# Nanobody edits against an Actinomadura DUF1844 domain-containing protein

The target is a DUF1844 domain-containing protein from Actinomadura.

Target sequence: MSAGTDREIGEELLLLTAYLLSSGRGLFDEPRAYGPLRCADAARRALALAEQSGIDNEEVHAIRTRLDDVVQGAMGETQLDDLLDHLCERMATVLHDSDLITPTQT

Starting nanobody, numbered sequentially rather than by an antibody scheme: QVQLQESGGGLVQAGGSLRLSCAASGNIGNIIFMGWYRQAPGKEREFVAAIFNRVNPAYADSVKGRFTISRDNAKNTVYLQMNSLKPEDTAVYYCASDGRIYWGQGTQVTVSS

Structure prediction before any mutation:
Amino acid sequence: MSAGTDREIGEELLLLTAYLLSSGRGLFDEPRAYGPLRCADAARRALALAEQSGIDNEEVHAIRTRLDDVVQGAMGETQLDDLLDHLCERMATVLHDSDLITPTQT
Amino acid sequence: QVQLQESGGGLVQAGGSLRLSCAASGNIGNIIFMGWYRQAPGKEREFVAAIFNRVNPAYADSVKGRFTISRDNAKNTVYLQMNSLKPEDTAVYYCASDGRIYWGQGTQVTVSS
């Protein structure tokens, strides 16, 4: 990973942080239904940054692509709660069954 | 970096209409949420309307049924159609993008009785 890529990821993490803080504050005034959409959008952005940092895992890419479809409106009348349940299960499987997370001794 | 430019503000009589525009330029590939906020003199900035992508609009209770937000992705522009304007709608209207980090310069809307 080049020094330019490290800085770009760092800058995008700062922007994502601002998005999360602003979303948290703004949801006090915005419709409550926007909360799950903000979380899905933030998760999408976080996975894209993980991919940019060097994570090359087919299931991570698939989860991120699915979230792209959700936030860009390609899914129509999809039940967002059911989709998020499914994606949480897929993400848990990725974290459990892959070498993506450095092992800890517990 | 993202630049937002509002236009369409002005002076209008109560009951009248205005259409605000917010054109986005720069690194706009990740902009999904766009919205409008307003600030009257001596008051804090408040939420007016937002749209998630092109299809999920949301409004403050005070403007619901009178204002309509829409987005033209080909022009990277968000519109706020303001109908049945009231003196209470007088404010500087700001466009903001995802994260509320990127703000326009604001456009004045003045509604006279």

All structures and outcomes here are computed predictions, not measurements.

## A50→Y and D98→K

For the A50→Y, D98→K variant, the predicted strength of binding shrinks, so the starting design remains the current lead. Binder A50 only grazes target Y34, while D98 in CDR3 lies against target Y19 and forms a salt bridge with R45. The variant cannot be placed reliably, but lysine plausibly turns that attraction into repulsion.

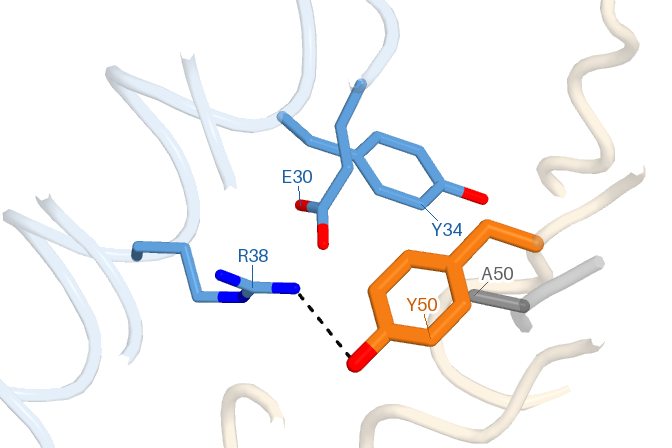
Binder edit A50→Y, with the old side chain gray, the new one orange, and target E30, Y34 and R38 blue. Only one of the repeated predictions is pictured each time, with dashes for its possible hydrogen bonds; only those that persist from model to model count as bonds in the text.

## F52→A and R100→I

It would seem that F52→A with R100→I leaves predicted affinity about where it was, and neither edit is kept. In CDR2, A52 still touches target Y34 but loses the backbone hydrogen bond to it and the packing against L37 and V71. In CDR3, I100 rests against target S22 and R25 and bonds to S22 through its backbone, where arginine made only glancing contact. The loss and gain may offset each other.

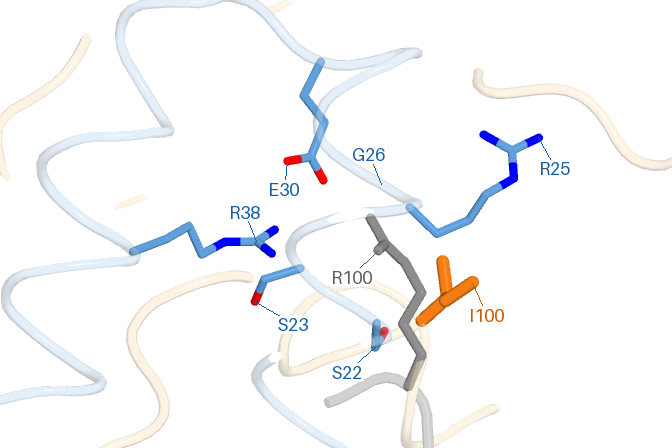
Binder edit R100→I near target S22, R25, G26 and E30.

## F33→Y, N56→F and A58→M

Together, F33→Y, N56→F and A58→M are predicted to make the nanobody bind about as well as before, and the current lead stands. Binder Y33 adds a hydrogen bond to target E30, F56 reaches target L37 and G73, and M58 extends its packing to target A33. These added contacts do not explain the lack of improvement.

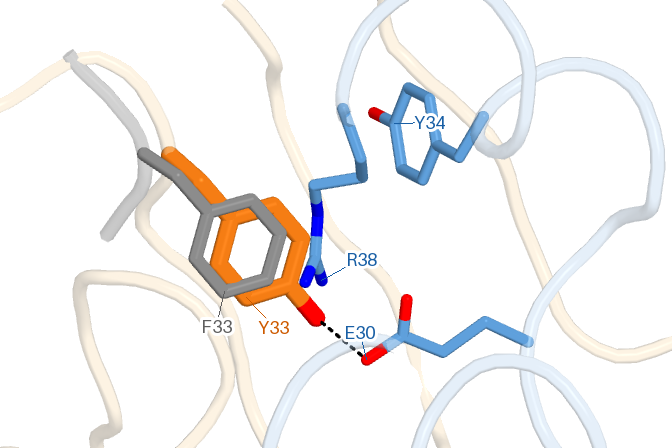
Binder edit F33→Y with target E30, Y34 and R38.

## F33→M, F52→L, G99→K and Y102→P

There is reason to expect that F33→M, F52→L, G99→K and Y102→P make binding weaker, and all are dropped. In the current lead, binder F33 and F52 together cover target Y34, L37, R38 and V71, and the backbone of binder G99 bonds to target S22. No dependable complex emerges for the variant. Losing both aromatic rings may matter, but cannot be separated from introducing lysine and proline into CDR3.

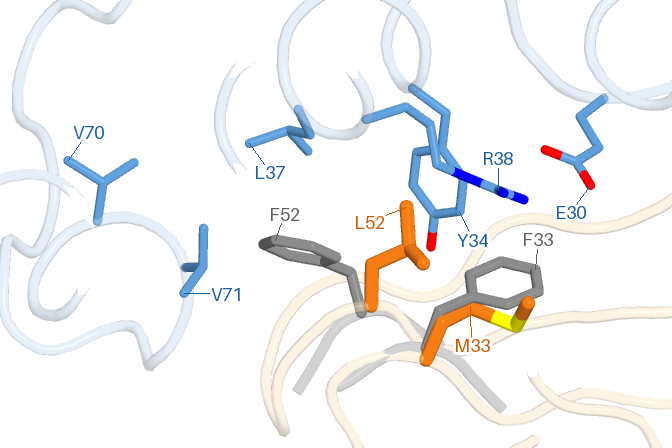
Binder edits F52→L and F33→M, laid onto the earlier design's pose, near target Y34, L37, R38 and V71.

## I32→N, A50→I and D98→E

The predicted effect of I32→N, A50→I and D98→E is stronger binding, and this design becomes the current lead. In CDR1, N32 keeps isoleucine's contact with target V71 and adds a hydrogen bond to D41, which a hydrocarbon side chain cannot make. Binder I50 packs more fully against target Y34, and E98 preserves the salt bridge to target R45. Elsewhere, binder N30 and N53 gain hydrogen bonds to target R44 and the Q72 backbone, respectively. Better polar pairing may explain the gain, though no edit is isolated.

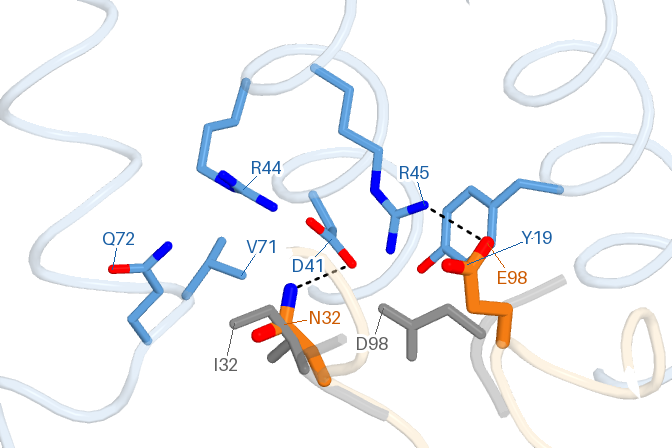
Binder edits I32→N and D98→E with target Y19, D41, R45 and V71.

## R54→N and A58→G

For the R54→N, A58→G variant, the computed strength of binding grows greatly, making it the current lead. Both CDR2 positions actually lose contact: N54 gives up arginine's faint touch on target Q72, and G58 only skims target P31 and Y34, where alanine packed. Meanwhile binder F52 regains packing and a backbone hydrogen bond with target Y34, and binder N32 switches its hydrogen bond from target D41 to the V71 backbone. Smaller residues may let the loop settle better, although the contacts do not account for so large a gain.

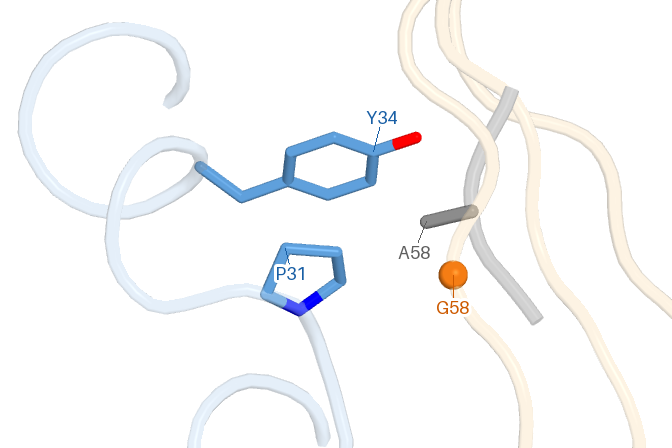
Binder edit A58→G beside target P31 and Y34.

## I50→A, N53→G, G99→S and I101→L

It would seem that I50→A, N53→G, G99→S and I101→L leave predicted affinity higher, and all pass into the current lead. Binder G99 offered only a backbone bond to target S22, whereas S99 hydrogen-bonds to target E30, R38 and the S22 backbone. A small hydroxyl group, able to donate and accept, plausibly suits these oppositely charged neighbours.

Binder L101 stays against target A18 and adds a backbone bond to S22, A50 gains one to target Y34, and G53 gives up asparagine's bond to target V71. Binder N32 also returns to target D41. The credit belongs to the edits as a group.

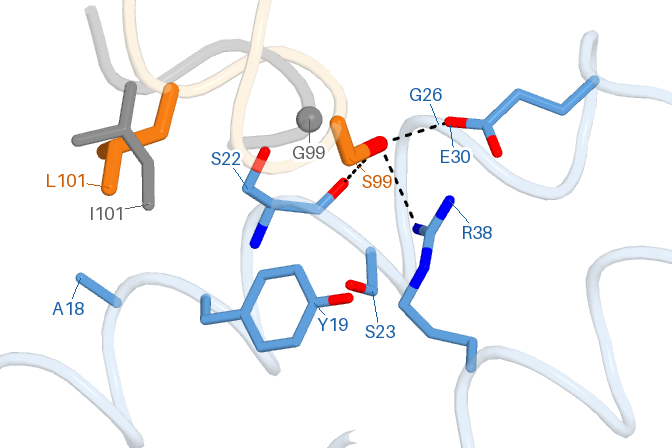
Binder edits G99→S and I101→L with target A18, S22, E30 and R38.

## F52→A and S99→G

F52→A and S99→G are predicted to make the nanobody bind worse, and neither is kept. Binder F52 spans target Y34, L37, R38, D41 and V71, whereas alanine reaches only Y34 and M75. Glycine at binder position 99 forfeits serine's hydrogen bonds. Either loss could contribute.

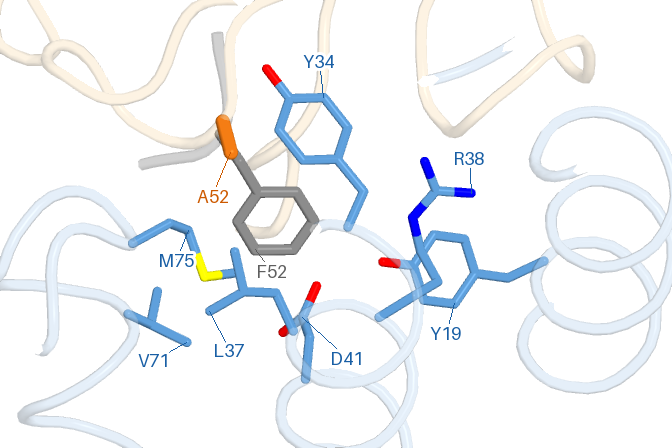
Binder edit F52→A among target Y34, L37, R38, D41, V71 and M75.

## N30→Y, N54→S, N56→L and Y102→I

There is reason to expect that N30→Y, N54→S, N56→L and Y102→I make binding much weaker, so the current lead stands. Binder Y30 keeps the backbone bond to target R45 but loses asparagine's hydrogen bond to R44 and its packing against R45. Binder L56 lies against target Y34 instead of L37, while binder positions 54 and 102 had little contact to lose. This suggests, without isolating it, a role for the amide of binder N30.

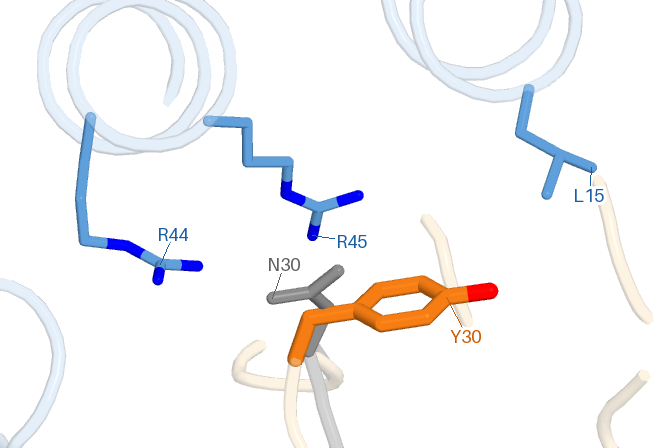
Binder edit N30→Y near target L15, R44 and R45.

## N30→A, F33→D, G58→L and Y59→Q

The expected effect of N30→A, F33→D, G58→L and Y59→Q is much weaker binding, and the design is set aside. Binder A30 cannot make asparagine's hydrogen bond to target R44. Binder D33 trades aromatic contact with target E30 and Y34 for a salt bridge to R38, while binder S99 loses its own bond to that arginine. Binder L58 adds packing against target P31 and Y34, and Q59 makes no lasting contact. The new salt bridge and packing apparently do not repay the losses.

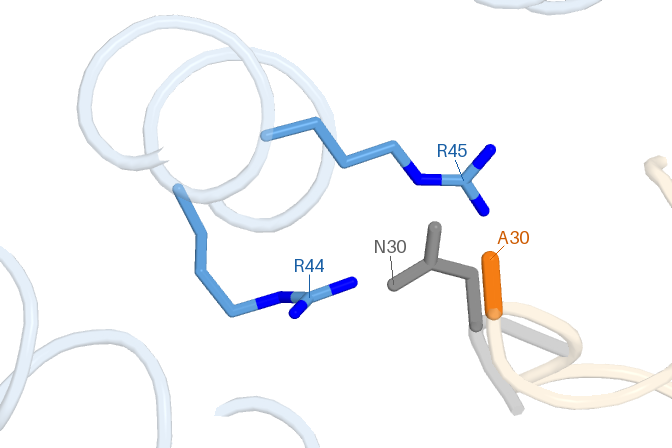
Binder edit N30→A beside target R44 and R45.

## F52→A, E98→D, S99→G and R100→I

For the variant with F52→A, E98→D, S99→G and R100→I, the modelled strength of binding shrinks, and no edit is retained. Binder D98 reproduces glutamate's contacts, so the cause probably lies elsewhere. Binder A52 touches only target Y34, and G99 again lacks serine's hydrogen bonds. Binder I100 removes a positive charge from beside target R25, but also removes the salt bridge that arginine now makes with target D29.

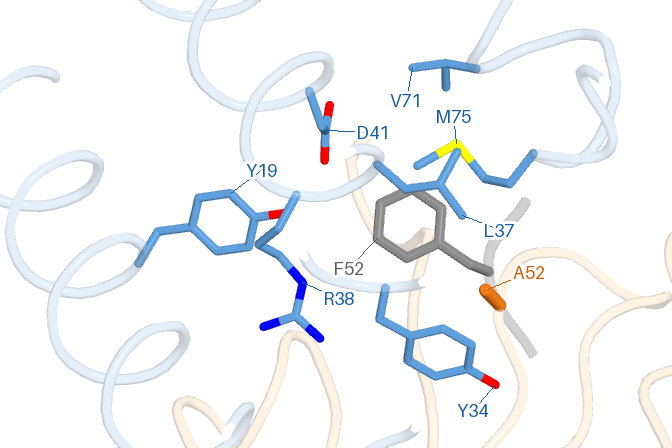
Binder edit F52→A with target Y34, L37, R38, D41 and V71.

## G58→E and S99→M

It would seem that G58→E and S99→M leave predicted affinity far lower, and the current lead is unchanged. Binder M99 lies against target A18 and Y19, abandoning serine's bonds to S22, E30 and R38. Binder E58 presses against target P31 and Y34, and framework residue F47 loses contact with target D29 and E30. The larger side chains may be shifting the nanobody on the target.

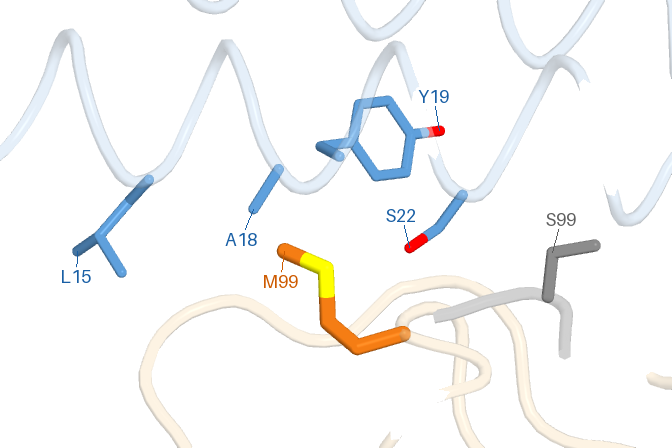
Binder edit S99→M, with the old binder laid onto the new pose, near target L15, A18, Y19 and S22.

## N30→E and L101→H

N30→E and L101→H are computed to make the nanobody bind far worse, and both are discarded. Binder E30 forms a salt bridge with target R44 and a hydrogen bond to Q72, but loses asparagine's hold on R45. Binder H101 loses leucine's contacts with target A18 and S22, and neighbouring E98 and S99 also lose their bonds to target S22. A loosened CDR3 may outweigh the new charge pair.

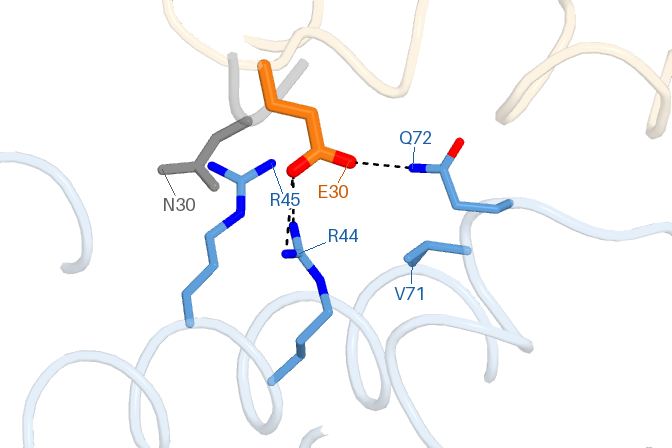
Binder edit N30→E with target R44, R45, V71 and Q72.

## F52→G, N56→R, P57→I and L101→Y

There is reason to expect that F52→G, N56→R, P57→I and L101→Y make binding much weaker, and none is carried forward. In the current lead, binder F52 and N56 engage target Y34 and L37, P57 brushes target Y34, and L101 sits against target A18. The variant's placement is too uncertain to assign contacts. Removing the ring at binder position 52 and enlarging position 101 are both plausible causes.

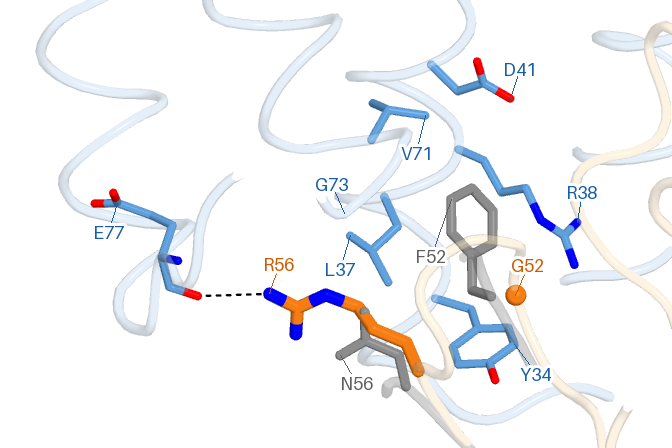
Binder edits N56→R and F52→G with target Y34, L37, R38, V71 and G73.

## F33→N and Y59→F

The predicted effect of F33→N and Y59→F is weaker binding, so the current lead stays. Binder F33 lies against target E30 and Y34, whereas asparagine merely grazes R38. Binder position 59 skims target P31 with either side chain, which points to the lost CDR1 ring as the likelier cause.

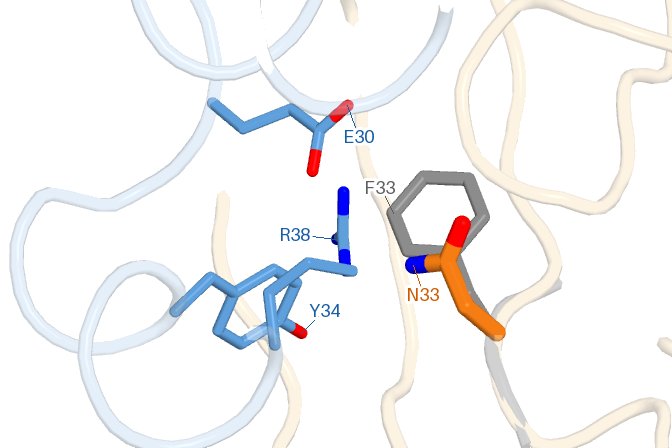
Binder edit F33→N near target E30, Y34 and R38.

## F33→Y and G58→Y

For the F33→Y, G58→Y variant, the predicted strength of binding shrinks sharply, and neither edit is kept. Binder Y33 preserves phenylalanine's contacts with target E30 and Y34. Binder Y58 puts a large ring against target P31 and Y34, which glycine scarcely touched, and binder F47 loses target D29 and E30. Bulk at position 58 is the likelier cause, although methionine was tolerated there alongside other edits to the starting design, so any penalty probably depends on context.

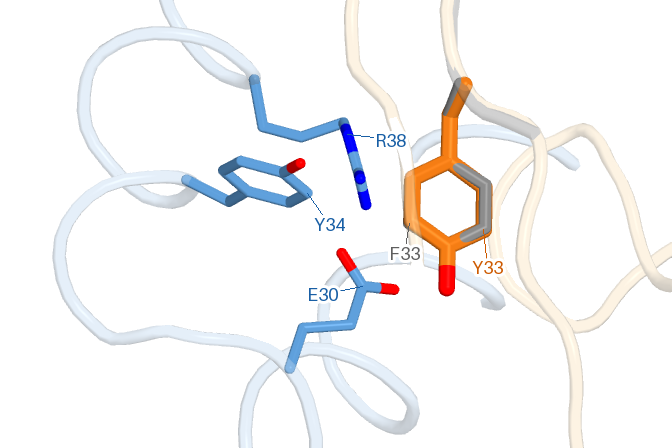
Binder edit F33→Y beside target E30, Y34 and R38.

## N32→T, F33→Q, I51→Y and N54→L

It would seem that N32→T, F33→Q, I51→Y and N54→L leave predicted affinity lower, and the current lead holds. Binder T32 keeps the contacts with target D41 and V71 and adds a hydrogen bond to R45. Binder L54 gains packing against target Q72, and position 51 stays peripheral. Binder Q33 exchanges ring packing for a hydrogen bond to target R38, while binder S99 loses its bond to that residue. As with aspartate, a polar group at position 33 may compete with the serine.

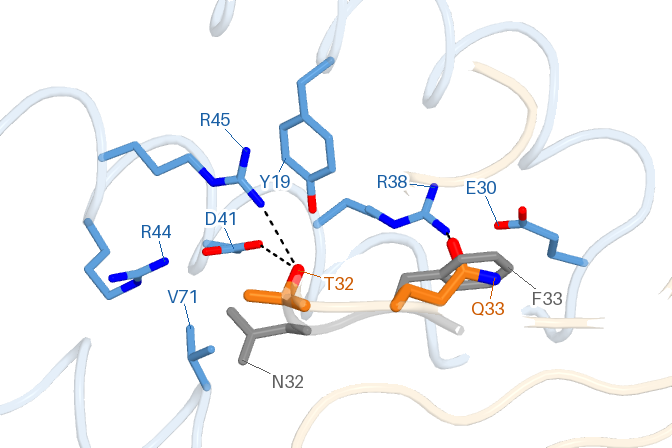
Binder edits N32→T and F33→Q with target E30, R38, D41, R45 and V71.

## The design with I32→N, N53→G, R54→N, A58→G, D98→E, G99→S and I101→L

The best design overall carries these edits, with position 50 back at its original alanine. It is predicted to bind far better than the starting nanobody, and its interface is modelled with confidence.

Final sequence: QVQLQESGGGLVQAGGSLRLSCAASGNIGNINFMGWYRQAPGKEREFVAAIFGNVNPGYADSVKGRFTISRDNAKNTVYLQMNSLKPEDTAVYYCASESRLYWGQGTQVTVSS

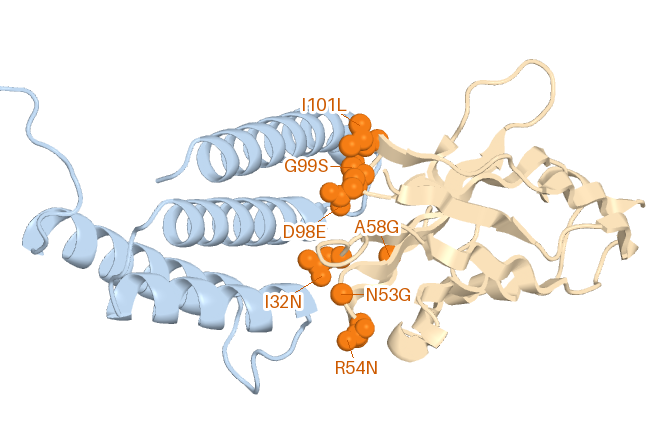
The whole final complex, with the target pale blue, the binder pale orange, and side chains that differ from the start as orange spheres.

## What this target wants from a binder

The predictions favor aromatic packing around target Y34, flanked by polar contacts, although every preference is inferred from edits made in combination. Binder F52 covers target Y34, L37, R38, D41 and V71, F33 lies against target E30 and Y34, and framework F47 meets target D29 to P31. The backbones of binder A50, F52 and N56 hydrogen-bond to target Y34.

In CDR1, the predictions favor compact polar side chains: N30 against target R44 and R45, and N32 against target D41. In CDR3, they favor an acid at position 98 for target R45, serine at 99 for target S22, E30 and R38, and an aliphatic residue at 101 for target A18. Binder R100 adds a salt bridge to target D29.

The predictions disfavor replacing N30, putting a nonaromatic residue at binder position 33, reversing the charge at 98, and placing long side chains at 99 or aromatic ones at 101. Once the rest of this interface is in place, they also disfavor shrinking F52 or enlarging G58. An added salt bridge or hydrogen bond is no assurance of better predicted binding when existing contacts are lost alongside it.